The target is stage 0 sporulation protein A homolog from Ruminococcus, possibly a single domain of it: MIYVKKAIVVSKLNNTQALTALLKEEGFGSVVSAESSEIAKDFIENDDFDLILINTPLENETGLEFAISCSKTTIASILVIVPSKSSNDVAQMMTSKGIMVISKPISKHLFHHYLLFSECFKERMNRVVKENTKLKTQVETMKLVNRAKILLMQNLRMTESQAHHYLEKQAMNLRKSKYDVALRVLKTYEN

The starting design is a 64-residue minibinder: MTEEEQKEISANTFVEDYKYVDPNASKEELKKAKKVFKKLYREYLSEGGPGILFDDEDEEEEEE

A model of the two together, with the target as the first chain:
């Protein structure tokens, strides 16, 4: 209950109030509006949003290119509102980029289900993000351990096998991670 | 300037913007994007006023 879902509405001013009301009905406790992609970029760079809703066209721009830019720079759900006759073609183009597309007039029932689907997708992606973060940490640890082995070989005349065993034994004996033990070796010898 | 000339200029601008935000887009993807934009351009021009944002039938079902 302390988590507040955040959305940004990117739309010409005449539709902003109605879209804001829709998002509040869907449980977004914080809704910000922007009338251009430039203003929206400013908000997105300074805050984390759960949803970016883009009502096309914007003033002097479609907003589709902005949606693509957002898909590359944020993990927010991205939903683009387009005219009905073009919606299937736009959706085919946007699906490969992870961008949801809905046509005007907006079915509130369908909109609700799009948001439910996006939440299901987010839960699956959270598992992937956790695994990626773990792998990045493992790579960082491997890099530090390899540097520490080199320093032990150079400064204490150890073989690679001896340096490897030393670090494992120190981690076990001190009840510390290999990362922490490698850091201690680096601090001792690397200056 | 004719509508077709304006549509072509706008489509080329859209393709340039597309390339800027997605530099790895293939030539085939850009060609498809240009075709989709031209269709979309005519629909944007024909919208005129604000149009109907929401489907009235959904609102009737939610009110009990």
């Amino acid at each position: 209950m302390i988590y507040v879902k955040k959305a940004i509405v990117v739309s010409k001013l005449n539709n902003t109030q109605a879209l804001t009301a829709l998002l509040k009905e869907e449980g977004f406790g914080s809704v910000v509006s922007a009338e251009s992609s430039e203003i929206a970029k400013d908000f997105i760079e300074n805050d984390d949003f759960d949803l970016i809703l883009i009502n096309t066209p914007l003033e002097n721009e479609t907003g589709l290119e902005f949606a693509i830019s957002c898909s590359k720079t944020t993990i927010a759900s991205i939903l683009v509102i387009v005219p009905s006759k073009s919606s299937n073609d736009v959706a085919q183009m946007m699906t490969s980029k992870g961008i949801m597309v809905i046509s005007k007039p907006i079915s509130k029932h369908l909109f609700h289900h799009y948001l439910l689907f996006s939440e299901c997708f987010k839960e699956r992606m959270n598992r992937v993000v956790k695994e990626n973060t773990k792998l990045k940490t493992q790579v960082e640890t491997m890099k530090l351990v390899n540097r520490a082995k080199i320093l032990l070989m150079q400064n204490l005349r150890m073989t690679e096998s001896q340096a490897h065993h030393y670090l494992e034994k120190q981690a076990m004996n001190l009840r510390k991670s290999k990362y922490d033990v490698a850091l201690r070796v680096l601090k001792t010898y690397e200056n | 300037m004719t509508e077709e000339e304006q549509k072509e200029i706008s489509a080329n601008t859209f393709v340039e913007d597309y390339k800027y935000v997605d530099p790895n887009a293939s030539k085939e993807e850009l060609k498809k994007a240009k075709k989709v934009f031209k269709k979309l351009y005519r629909e944007y021009l024909s919208e005129g006023g604000p149009g109907i944002l929401f489907d009235d039938e959904d609102e009737e079902e939610e009110e009990e």

The binder's first two helices face a target surface that includes T62, L64, E65, I68, M93 and K97, while a binder loop runs beside target L19, L22 and I106. All structures and binding effects here are computed, not measured. Each candidate makes swaps in the binder and is compared with the baseline, the best design so far.

## Candidate 1

What does E43I/E62L do? It is predicted to bind worse. Binder E43 hydrogen-bonds to target S86 and the backbone of S84 to S86, which isoleucine's side chain cannot do. E62L removes a charge near the similarly charged target E25. The new complex cannot be modelled reliably, and neither swap can be blamed alone.

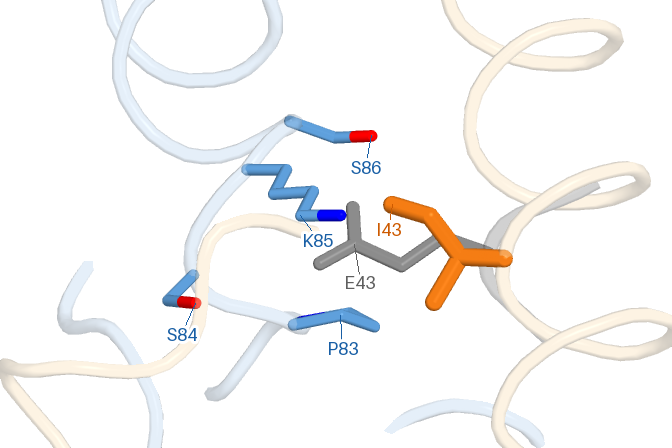
E43I overlaid on the earlier pose near target P83 to S86, with the old side chain gray, the new one orange and target residues blue. These views use one predicted model apiece and draw its polar contacts as dashes; a bond that most other predictions lack is treated as absent in the text.

## Candidate 2

How does F54V fare? It is predicted to be damaging. The loop's phenylalanine rests against target A18, L22, I106 and K108. The new pose is uncertain, but short, branched valine probably cannot span that patch.

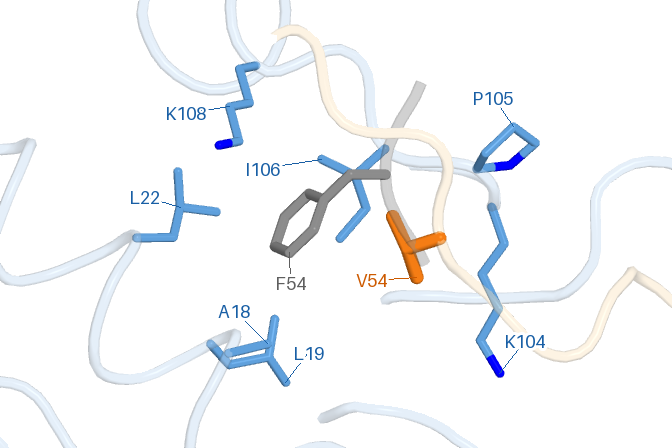
F54V overlaid on the earlier pose, with target A18, L22, I106 and K108.

## Candidate 3

What comes of Y18F/V21I/F37Y? Binding is predicted to be worse. Binder Y18 and V21 both touch target I68, and F37 meets target T62. The swaps remove a hydroxyl, add a carbon and add a hydroxyl, respectively. With no dependable pose, the contacts leave the loss unexplained.

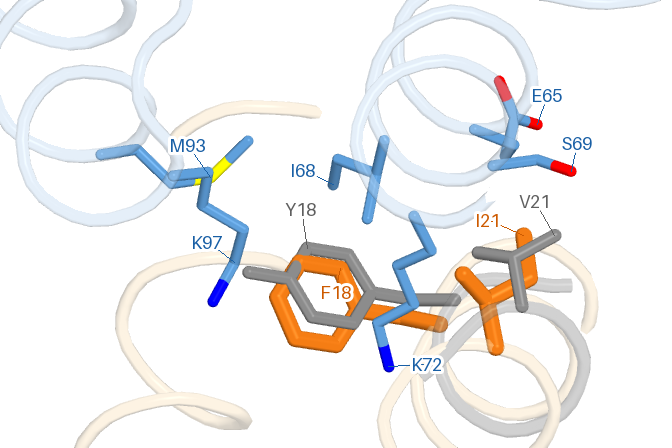
V21I and Y18F near target E65, I68, M93 and K97.

## Candidate 4

And F14Y/D22Y/L53I? The set is predicted to be damaging, and its placement is unclear. Binder F14 gains a polar group near target L64, D22 loses the charge that pairs with target K72 and K97, and L53 changes shape beside target L19 and I106. Any of these could contribute.

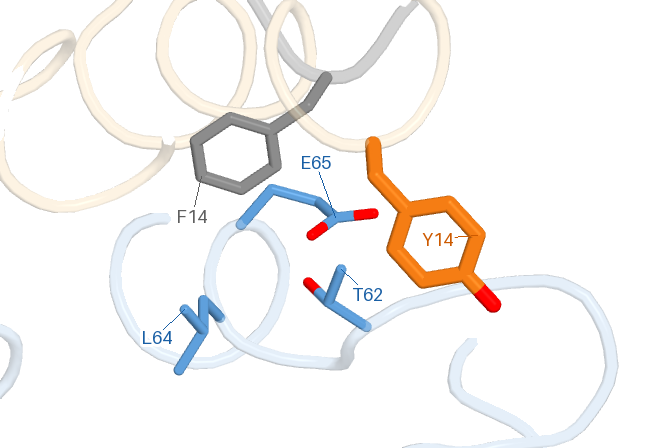
F14Y overlaid on the earlier pose, with target T62, L64 and E65.

## Candidate 5

Where does F37Q/E62L lead? It is predicted to bind far worse. A flexible amide replaces the ring against target T62, and the binder again loses its acid near target E25. No trustworthy pose emerges to separate their effects.

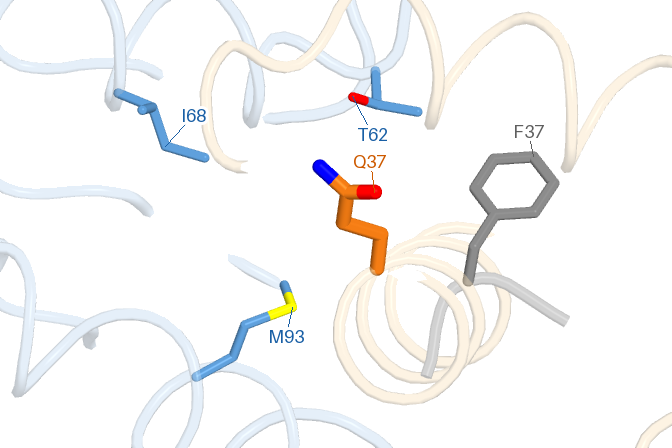
F37Q overlaid on the earlier pose, with target T62, I68 and M93.

## Candidate 6

What happens with Y44P? The swap is predicted to be severely damaging. Binder Y44 hydrogen-bonds to target T56 and lies against P57, T62 and P83. Proline lacks that reach and has no backbone NH, so it probably disrupts helix 2 as well, though the new pose is unresolved.

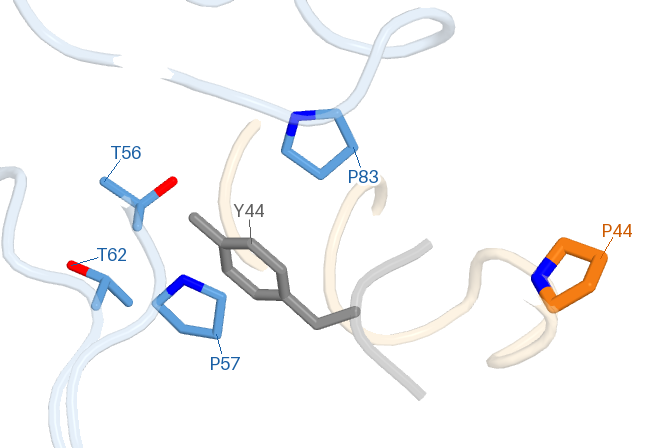
Y44P overlaid on the earlier pose, with target T56, P57, T62 and P83.

## Candidate 7

What is the effect of D17T/Y20K/S46E? This candidate is predicted to bind better and becomes the baseline. Threonine keeps the contact with target E65 without aspartate's negative charge, plausibly relieving repulsion. Binder K20 forms a backbone hydrogen bond to target K72, and E46 grazes target K85, where neither predecessor had a lasting contact. Binder F37 and L40 also reach target L64. The gain belongs to the set.

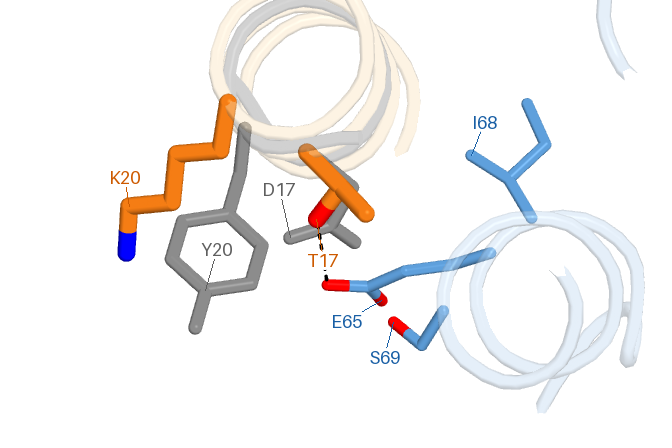
D17T and Y20K near target E65, I68 and S69, with the old binder overlaid on the new pose.

## Candidate 8

Does T13S/E64Q change things? It is predicted to be tolerated, with no clear gain, so the baseline stays. Serine hydrogen-bonds to target E65, which threonine only brushes. Binder position 64 makes no persistent contact in either form.

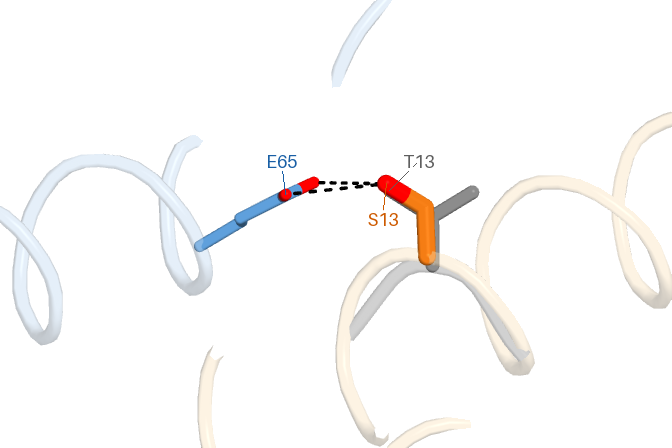
T13S beside target E65.

## Candidate 9

How does F37Q/Y44M compare? The pair is predicted to be advantageous and is carried forward. Binder Q37 gives up contact with target L64 but hydrogen-bonds to T62. Methionine loses the bond to target T56 and settles along P57, N60 and E61, a loop its flexibility may suit. Binder L40 gains target T62. Candidate 5 also contains F37Q, so its value may depend on the surrounding sequence.

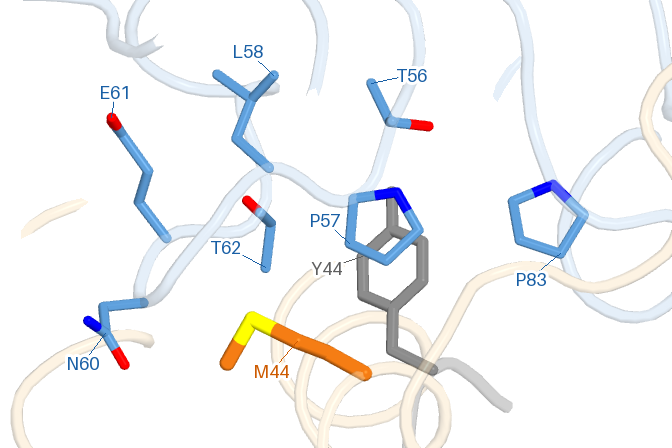
Y44M among target T56, P57, N60, E61 and T62.

## Candidate 10

What about F54L/D58M? Predicted binding is about the same, and neither swap is kept. Leucine retains only target I106 from the ring's patch, and methionine loses aspartate's contacts with target S107 and K108. New contacts may compensate: binder F14 with target M94, Q37 with target E65, and D55 with target P105.

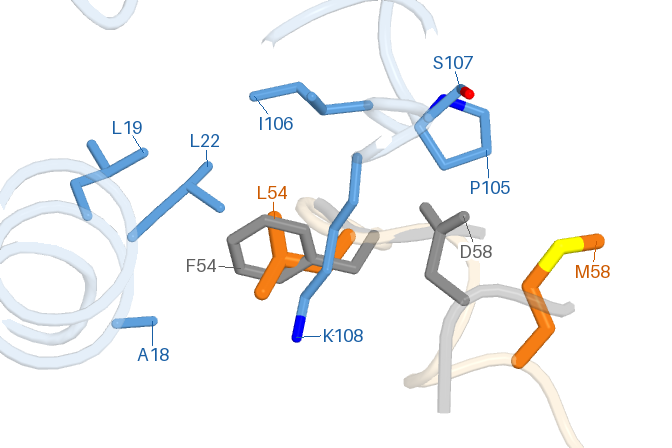
F54L and D58M near target A18, L22, I106 and K108.

## Candidate 11

What follows from Y18F/E43D? The design is predicted to bind worse. Phenylalanine still touches target I68, M93 and K97 but loses the hydroxyl's bond to K97, while the shorter acid keeps its bond to target S86. Binder D58 also loses packing against target K108, although E46 gains a salt bridge to target K85. The missing hydroxyl is a plausible cause, shared with candidate 3 but never isolated.

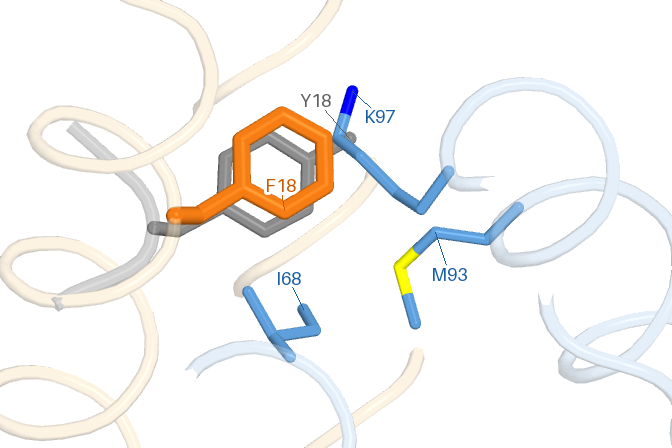
Y18F beside target I68, M93 and K97.

## Candidate 12

How does V36E/M44I/E62Y do? It is predicted to bind much worse, with no credible pose. V36E puts an acid against target D89 and the nonpolar V90 and M93, a likely mismatch. Isoleucine may fit the target's P57 loop less well than methionine, while binder E62 has no regular contact to lose.

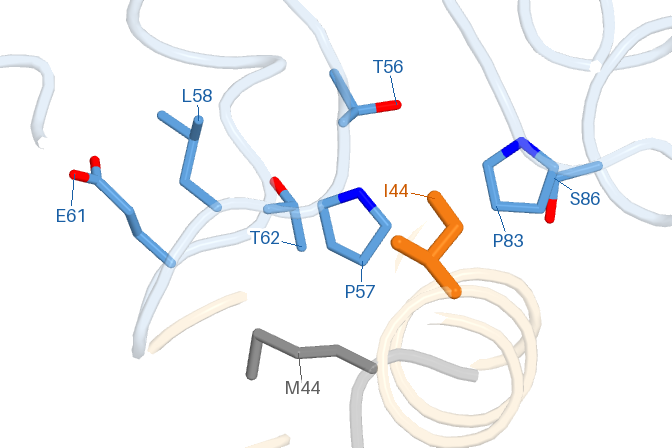
M44I overlaid on the earlier pose, with target P57, E61 and T62.

## Candidate 13

What does F14I/D22N/K39Y bring? The combination is predicted to be highly damaging. It removes the binder's ring from target L64, E65, I68 and M93, along with the salt bridges to target K97 and D89. The pose is too uncertain to apportion the loss.

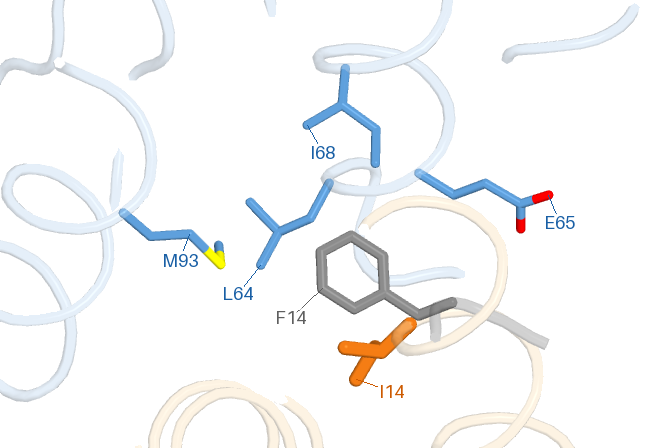
F14I overlaid on the earlier pose, with target L64, E65, I68 and M93.

## Candidate 14

What does T13S do alone? It is predicted to bind better and joins the baseline. A glancing contact with target E65 again becomes a hydrogen bond, perhaps because serine turns its hydroxyl more freely. Candidate 8's lack of gain could reflect E64Q or the earlier baseline.

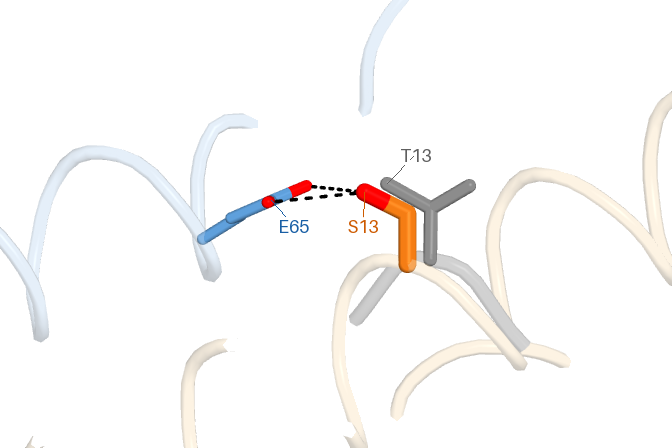
T13S next to target E65.

## Candidate 15

How does K39P/Y41M turn out? Binding is predicted to be far worse, and the pose is unreliable. Binder K39 can no longer bond to target D89 and the K85 backbone, and Y41's ring no longer meets target T62. Proline may also distort helix 2.

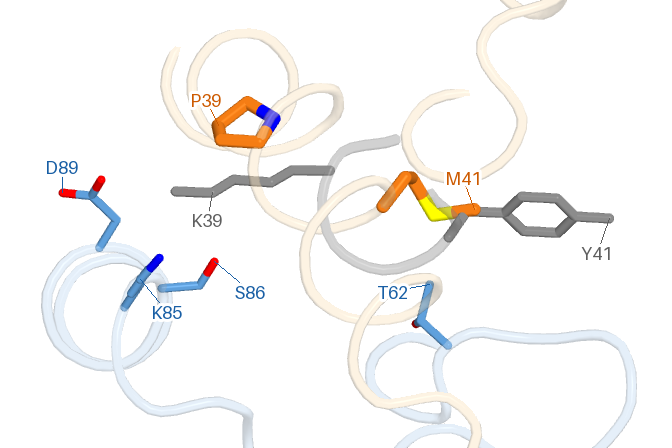
K39P and Y41M near target T62, K85, S86 and D89.

## Candidate 16

What results from F14S? This swap is predicted to be very damaging. No firm pose is found, but small, polar serine would leave the largely nonpolar patch of target L64, I68 and M93 uncovered. That suggests the ring is an anchor.

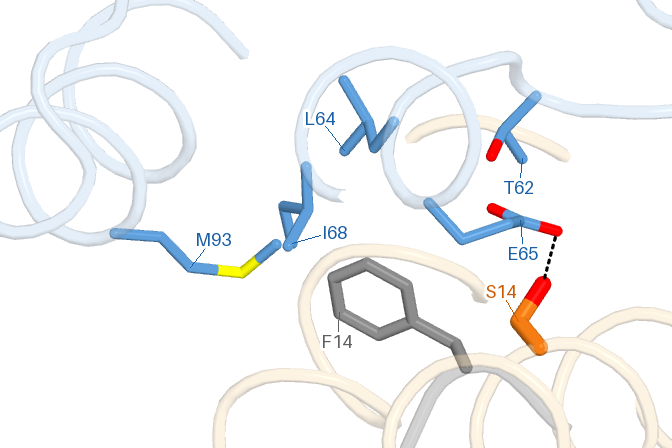
F14S overlaid on the earlier pose, with target L64, I68 and M93.

## Candidate 17

What is the outcome of K32Y/K39A? It is predicted to be tolerated without improvement, so the baseline stands. Tyrosine keeps lysine's hydrogen bond to target Q92 and adds one to D89, lying against both. This may offset alanine's loss of the D89 salt bridge and K85 backbone bond.

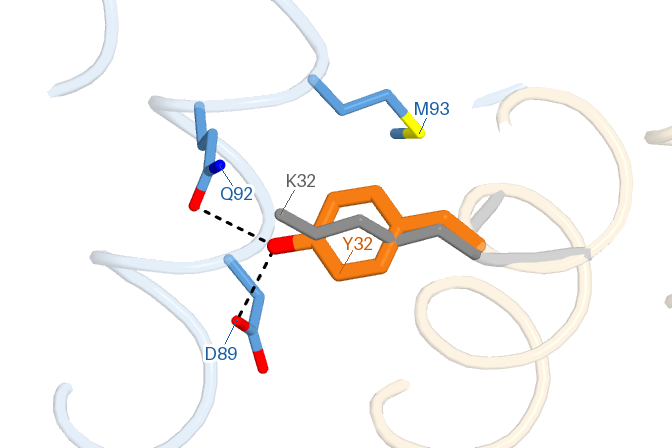
K32Y beside target D89, Q92 and M93.

## The resulting design

Candidate 14 is the best overall. It carries T13S/D17T/Y20K/F37Q/Y44M/S46E, has a confidently modelled interface, and is predicted to bind far better than the start.

Its sequence is: MTEEEQKEISANSFVETYKKVDPNASKEELKKAKKVQKKLYREMLEEGGPGILFDDEDEEEEEE

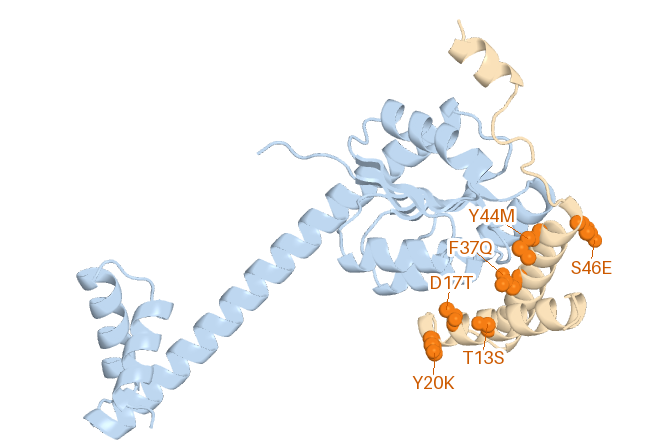
The final complex, with the target pale blue, the binder pale orange and side chains that differ from the start as orange spheres.

## What this target wants

The predictions favor large nonpolar side chains in two places: binder F14 against target L64, I68 and M93, and binder F54 against target A18, L22 and I106. Serine at 14 and valine at 54 each fare worse alone, though leucine at 54 is tolerated alongside D58M. Binder V36, L40 and L53 supply further nonpolar contact.

Near target E65, the predictions favor small, neutral hydroxyl groups at binder 13 and 17. Along the target loop from P57 to T62, they favor the pairing of binder Q37 and M44. Binder Y18 and D22, which engage target K97, and E43, which bonds to target S86, appear worth keeping, though none is tested alone. Binder K39's salt bridge looks dispensable when Y32 reaches target D89.

Proline in helix 2 and a small polar residue at binder 14 are best avoided. So, on weaker evidence from combined swaps, are acids facing target E65 or the patch around target D89 and V90.